Engineer: The target is a GLPGLI family protein from Myroides, possibly just one domain: MRAFLFLLLLTSLTLSAQTKVDTNLAYKKRTLNERNIIRINYDTSNNKSYQLLIKEKELKQDIIKFFAPHLMISSLSKDIIEITEYNHEYYFLFKTPSYNIVSLAHLVYIPRINVEFLIISNNHCVTPSNSTLCYPKNDGVNCIDRQLNCAKINTKK

The starting design is a 94-residue minibinder: NDSDEEIEKLAEELLKFAEKNPKKPKAAMKMLKKILKLVAKENPELADAVKEVEKKMEELAKAGDDKGLHEYVENAAFALDDHPMNLLEFVYGQ

Predicted starting complex, target first:
Amino acid sequence: MRAFLFLLLLTSLTLSAQTKVDTNLAYKKRTLNERNIIRINYDTSNNKSYQLLIKEKELKQDIIKFFAPHLMISSLSKDIIEITEYNHEYYFLFKTPSYNIVSLAHLVYIPRINVEFLIISNNHCVTPSNSTLCYPKNDGVNCIDRQLNCAKINTKK
Amino acid sequence: NDSDEEIEKLAEELLKFAEKNPKKPKAAMKMLKKILKLVAKENPELADAVKEVEKKMEELAKAGDDKGLHEYVENAAFALDDHPMNLLEFVYGQ
């Protein structure tokens, strides 16, 4: 009985310590992976809307640079950010003349004020621009329902 | 929209000042207070977050924690430089 209560107190302490990692939220110059790209807003009917938090021209340049080690991107479409949901995950869709890039998004949730942001992960799948999209799995290794022309890309730092 | 550009410009100026003058954190704090007044005026949703930033700066200043004050002001300015709504994550994301 008392050993069980002591174990519950220990788990509470470890959980509290894990949630106090505020140095991870330091706002020194951020890489694209660390920047909030989208805020998700809900209207009174619970319909979602997406608010862009980076100027579109700047974001286009950052996306080209972000993928440059893996993909040669000459330009991005006029409406460069589409947000889609698949299998309870959020994704960014980036359209180029040659291919479509589907990037897994990470949801940044702030429970105290019920605010949601999206940041880009390093987990992407790429198809030719005229092909059906393929979506990255959250395992960091695979694309969901992979077709022959679906390529897995992982970006880093 | 014009106010968002002004906030971004002022945050960039503050960042340059803070980087060049790490031993003048109270001067940087005064610059940030001016920016925060504009942020709260143009973004009423952010008013509570602005108050929390001002409270923390005053605590660090009263404690004489010049290094902590410098780092806090610089980080707040980085958040504002991206977009004013990042202040919500800066304050409440801990």

How does it sit?

Analyst: All structures and binding outcomes here are computed, not measured. Binder helices 4 and 5 make most contacts. Asn75, Phe78, Ala79 and Phe90 gather around target Tyr27, while Leu88 and Tyr92 rest on target Ile113. Binder Glu8, Glu45, Asp82 and Glu89 form salt bridges with target Lys55, Arg39, Arg35 and Arg30, respectively.

Engineer: What is the expected affinity change for Leu88→Ile/Tyr92→Leu/Gln94→Asp?

Analyst: A large decrease, with no reliable pose. Leu88 originally packs against target Ile113 and Val115, and Tyr92 against Arg112 and Ile113; Gln94 has no steady partner. Changing leucine's branching and removing the ring may spoil that fit.

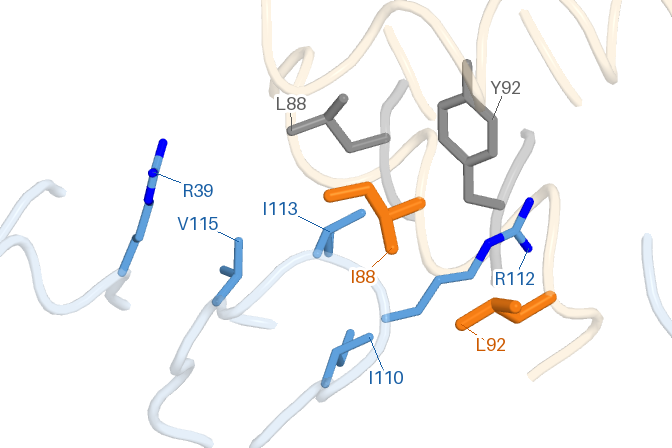
Leu88→Ile/Tyr92→Leu near target Arg112, Ile113 and Val115, with old side chains gray, new ones orange and target residues blue. Dashes in these pictures mark polar contacts in a single prediction; the description keeps to bonds found in a majority of the models.

Engineer: Would Lys34→Arg/Glu45→Ser/Asn75→Asp outcompete the running best?

Analyst: No, it is predicted to lose badly. Ser45 gives up the salt bridge to target Arg39, a plausible cost. Position 34 stays out of contact. Asp75 still meets target Tyr27, but the pose shifts and binder Ala79 and Phe90 leave that ring.

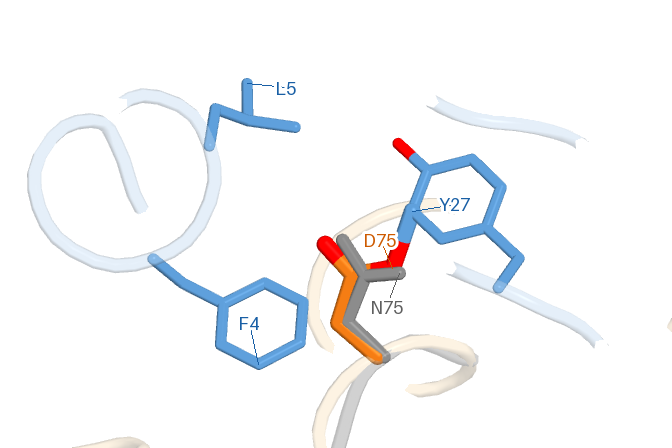
Asn75→Asp with target Phe4, Leu5 and Tyr27, the old binder overlaid on the new pose.

Engineer: Is binding diminished with Glu71→Asp/Ala79→Ser/Glu89→Gln?

Analyst: No, it is predicted to be enhanced, making this the running best. Gln89 keeps the hydrogen bond to target Asn36 and packing on Ile110, but drops Tyr27 and Arg30. In the shifted pose, binder Asp82 picks up Arg30, although it also nears the like-charged target Glu58. Ser79 and Phe90 leave target Tyr27, and position 71 touches nothing. These contacts don't clearly explain the gain.

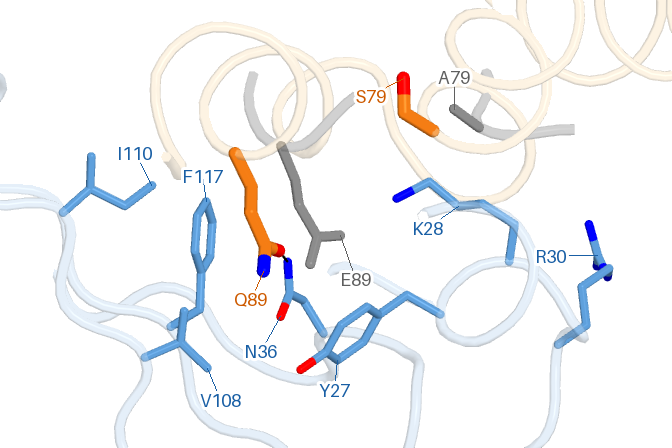
Glu89→Gln and Ala79→Ser with target Tyr27, Arg30, Asn36 and Ile110.

Engineer: What's the effect of Phe78→Leu/Gln94→Phe?

Analyst: Negative, and strongly so in the prediction, which finds no trustworthy pose. Phe78 only grazes target Lys28 in the running best, and Gln94 has no stable contact, so the contacts leave this unexplained.

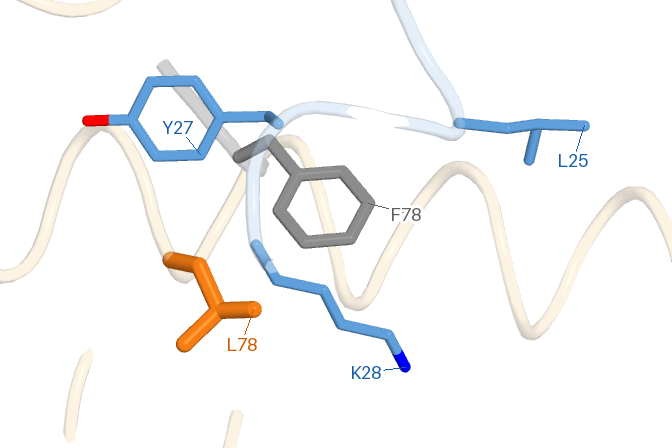
Phe78→Leu near target Leu25, Tyr27 and Lys28.

Engineer: Real talk, is Asp4→Glu/Asn86→His/Tyr92→Phe bad news for binding?

Analyst: Yes, predicted binding suffers greatly, and the placement becomes uncertain. Asp4 has no partner to lose, but a bulkier histidine may disrupt Asn86's hydrogen bond to target Asn36. Phenylalanine removes the hydroxyl from the ring lying against target Ile113. Either could matter.

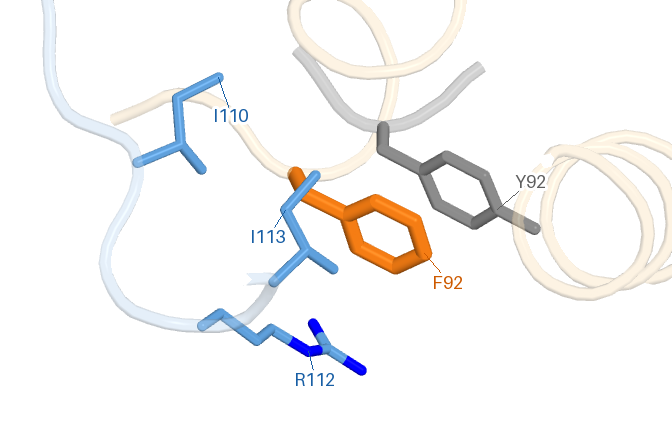
Tyr92→Phe beside target Ile110, Arg112 and Ile113.

Engineer: Tell me plainly whether Glu5→Trp/Ser79→Glu/Asp82→Gln helps or harms.

Analyst: It harms predicted binding severely, leaving no dependable pose. Asp82 pairs with target Arg30 and Arg35, and neutral glutamine cannot supply that charge. The candidate also replaces Glu5, which lies against target Lys55, and charges the uninvolved position 79, so the blame may be shared.

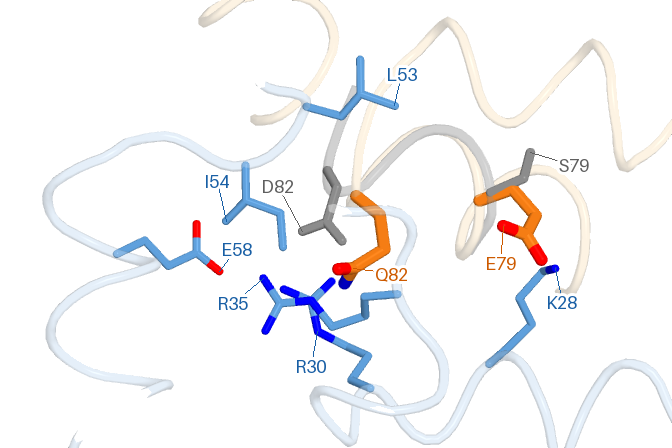
Asp82→Gln and Ser79→Glu overlaid on the earlier pose, with target Lys28, Arg30, Arg35 and Glu58.

Engineer: How is affinity expected to change with Glu5→Lys/Met85→Glu?

Analyst: It decreases. Met85 only brushes the target, whereas Glu85 packs on target Arg39 and Leu53 and forms a salt bridge with that arginine. However, Lys5 pulls back from target Lys55, perhaps through repulsion, and binder Asp82 loses target Arg30. A new salt bridge doesn't guarantee a net gain.

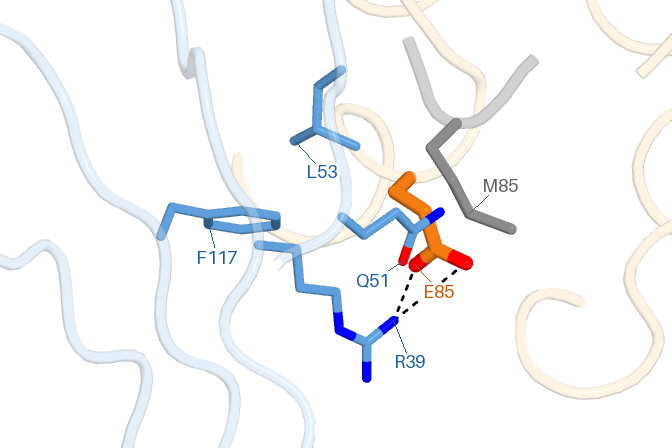
Met85→Glu with target Arg39, Gln51, Leu53 and Phe117.

Engineer: Would Glu45→Ala/Asp82→Tyr beat the running best?

Analyst: No, it is expected to fall far behind, without a credible pose. Both swaps remove acids from target arginines: Arg39 for Glu45, Arg30 and Arg35 for Asp82. Losing that charge pairing is a likely cause.

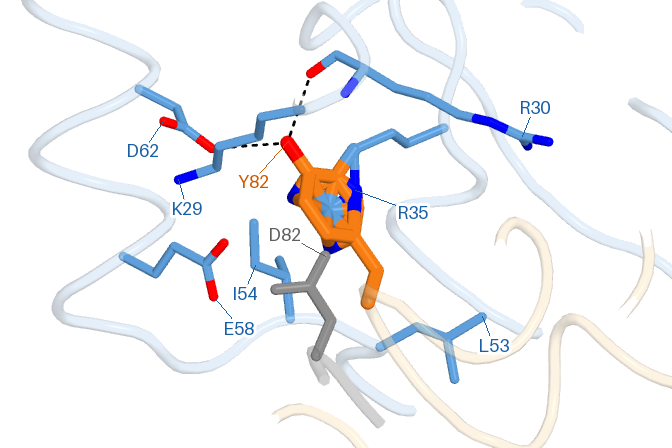
Asp82→Tyr near target Arg30, Arg35, Ile54 and Glu58.

Engineer: Does Glu5→Pro/Asn75→Asp/Asp81→Ser diminish binding?

Analyst: Yes, the model has it diminished. Pro5 loses target Lys55 and, lacking a backbone amide hydrogen, might disturb binder helix 1. Ser81 drops a faint contact with target Arg30, while Asp75 gains one. Binder Glu8 moves away from the like-charged target Glu58, but any relief seems insufficient.

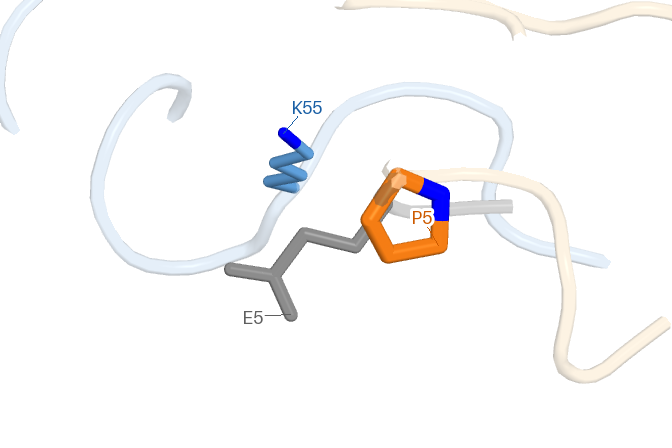
Glu5→Pro beside target Lys55.

Engineer: What does Asn86→Leu/Tyr92→Met do?

Analyst: Negative: predicted binding drops sharply and no pose is convincing. Leucine's side chain cannot hydrogen-bond to target Asn36, and flexible methionine may cover target Ile113 less well than a flat ring.

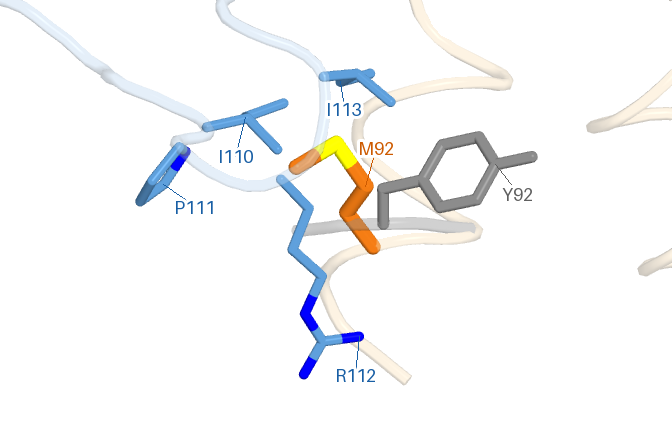
Tyr92→Met overlaid on the earlier pose, near target Ile110, Pro111, Arg112 and Ile113.

Engineer: Is His83→Gly/Gln89→Tyr bad news?

Analyst: Yes, computed binding suffers heavily, and the binder has no clear placement. Glycine removes the side chain resting on target Leu53 and may loosen the binder's loop. Tyrosine puts a bulky ring where Gln89's amide meets target Asn36, beside Ile110.

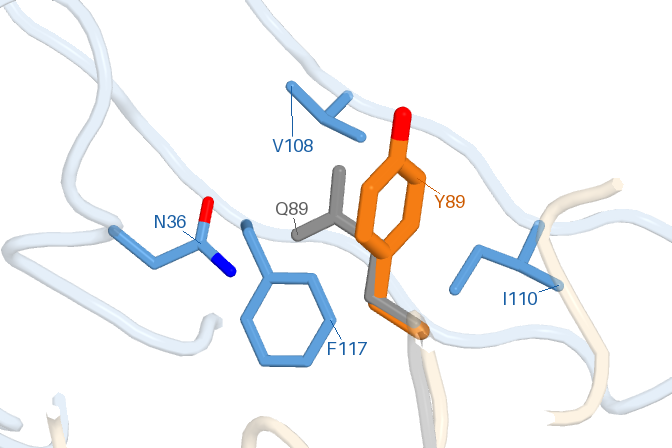
Gln89→Tyr overlaid on the earlier pose, with target Asn36, Val108, Ile110 and Phe117.

Engineer: Does Asp4→Pro/Asn75→His help or harm?

Analyst: Neither, really, according to the prediction. Neither position holds a steady target contact before or after, which may explain the tolerance. The running best stays.

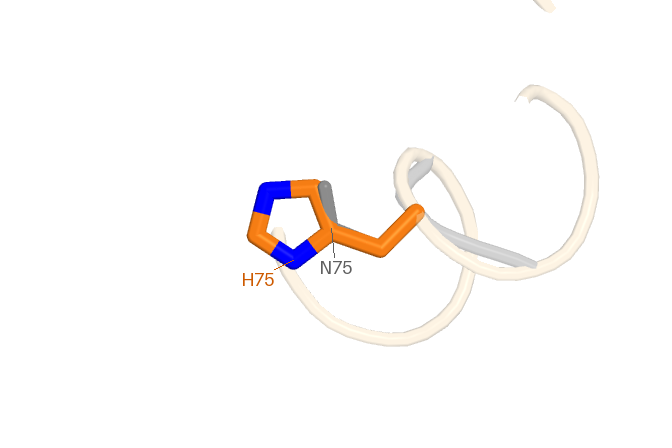
Asn75→His, the old binder overlaid on the new pose, with no target residue close enough to draw.

Engineer: What affinity change is expected from Glu45→Met/Asp82→Asn?

Analyst: A steep decrease, with the pose unresolved. Both salt-bridging positions become neutral. Asparagine nearly matches aspartate in shape, which suggests the target's arginines need charge, though the loss at position 45 could account for the result too.

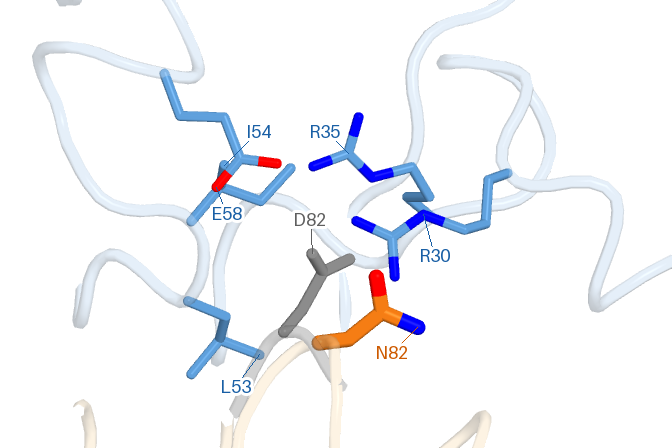
Asp82→Asn overlaid on the earlier pose, near target Arg30, Arg35 and Glu58.

Engineer: Would Asp81→Met/Met85→Asp outcompete the running best?

Analyst: Yes, it is predicted to, and it becomes the running best. Asp85 replaces methionine's glancing contacts with a salt bridge to target Arg39, while Met81 gives up a faint touch on target Arg30. The pose shifts: binder Phe78 now packs on Arg30, and Asp82 loses it. The added charge pairing may help, but Glu85 also reached Arg39 in a losing candidate. Side-chain length or the accompanying swaps could explain the difference.

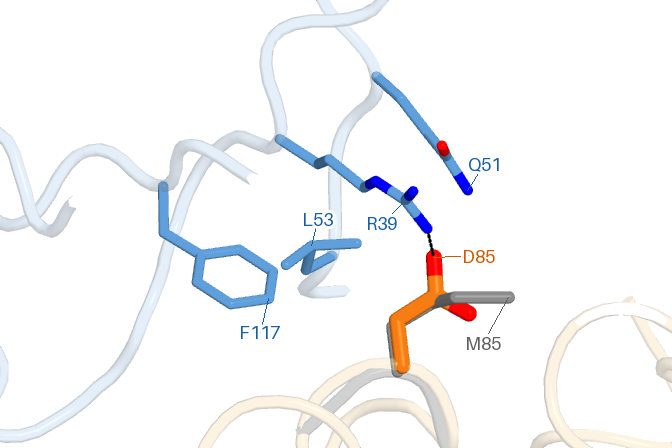
Met85→Asp with target Arg39, Gln51, Leu53 and Phe117, the old binder overlaid on the new pose.

Engineer: Is binding diminished with Glu19→Gln/Phe78→Tyr/Gln89→Asn?

Analyst: No, predicted binding is about level, so the running best stays. The pose shifts, with Gln19 moving from target Thr23 to Tyr27 and Lys28. Both Gln19 and Tyr78 hydrogen-bond to that lysine's backbone, and binder Glu12 reaches Tyr27. Meanwhile the shorter Asn89 loses target Asn36, packing on Ile110 and Phe117, and binder Glu5 leaves target Lys55. Gains and losses may cancel.

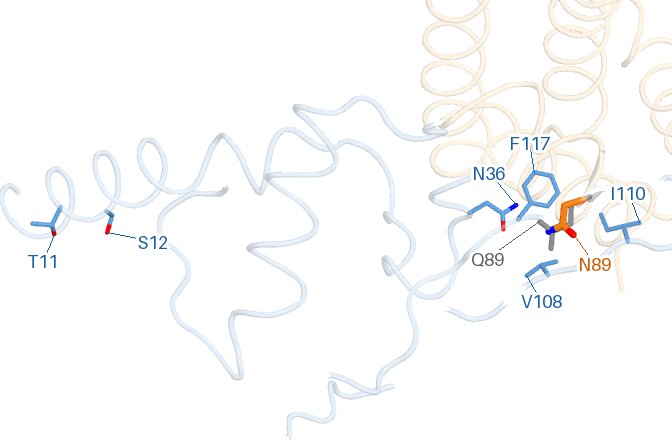
Gln89→Asn with target Asn36, Val108, Ile110 and Phe117.

Engineer: What's the effect of Glu45→Gln/Gln89→Tyr/Tyr92→Phe?

Analyst: Strongly negative, as modelled. Gln45 loses target Arg39, and Tyr89 loses target Asn36 while packing on Val108 and Phe117. Phe92 keeps tyrosine's contacts, but in the shifted pose binder Leu88 leaves target Val115. Binder Asp82 regains target Arg30 and Asp85 hydrogen-bonds to target Gln51, apparently without making up the loss.

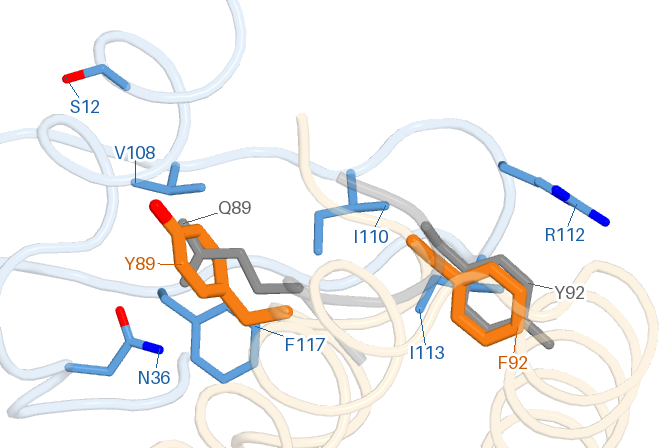
Gln89→Tyr/Tyr92→Phe with target Asn36, Val108, Arg112, Ile113 and Phe117.

Engineer: Which design is best overall?

Analyst: The one carrying Glu71→Asp/Ala79→Ser/Asp81→Met/Met85→Asp/Glu89→Gln. It has a confidently modelled interface and is predicted to bind far better than the start: NDSDEEIEKLAEELLKFAEKNPKKPKAAMKMLKKILKLVAKENPELADAVKEVEKKMEELAKAGDDKGLHDYVENAAFSLMDHPDNLLQFVYGQ

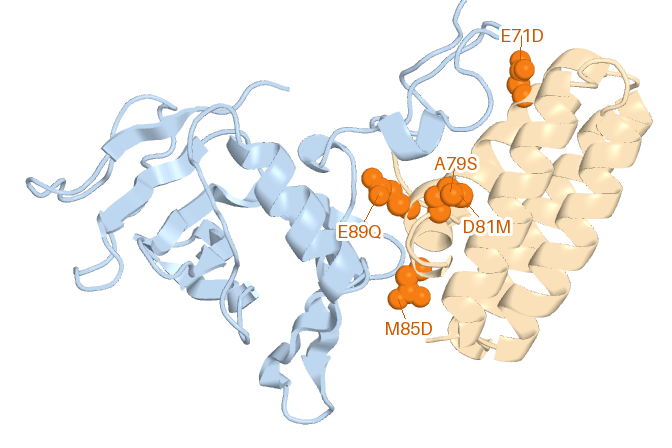
The final complex, with the target pale blue, the binder pale orange and side chains that differ from the start as orange spheres.

Engineer: So what does this target want from a binder?

Analyst: The swaps came in groups, so individual roles are inferred. The predictions favor acids facing the target's arginines: binder Glu45 and Asp85 at Arg39, and Asp82 at Arg35. They favor amides at binder positions 86 and 89, hydrogen-bonding to target Asn36, although Asn89 is tolerated without that bond amid other changes.

Around these, they favor keeping the packing of binder Leu88 and Tyr92 on the target's Ile113 patch, His83 on Leu53, Glu5 on Lys55 and an aromatic residue at 78 on Arg30. Close packing on target Tyr27 appears dispensable.

They disfavor neutralizing binder position 45 or 82, replacing Asn86 or Tyr92, and putting tyrosine at 89. Every candidate doing any of those is predicted to bind far worse.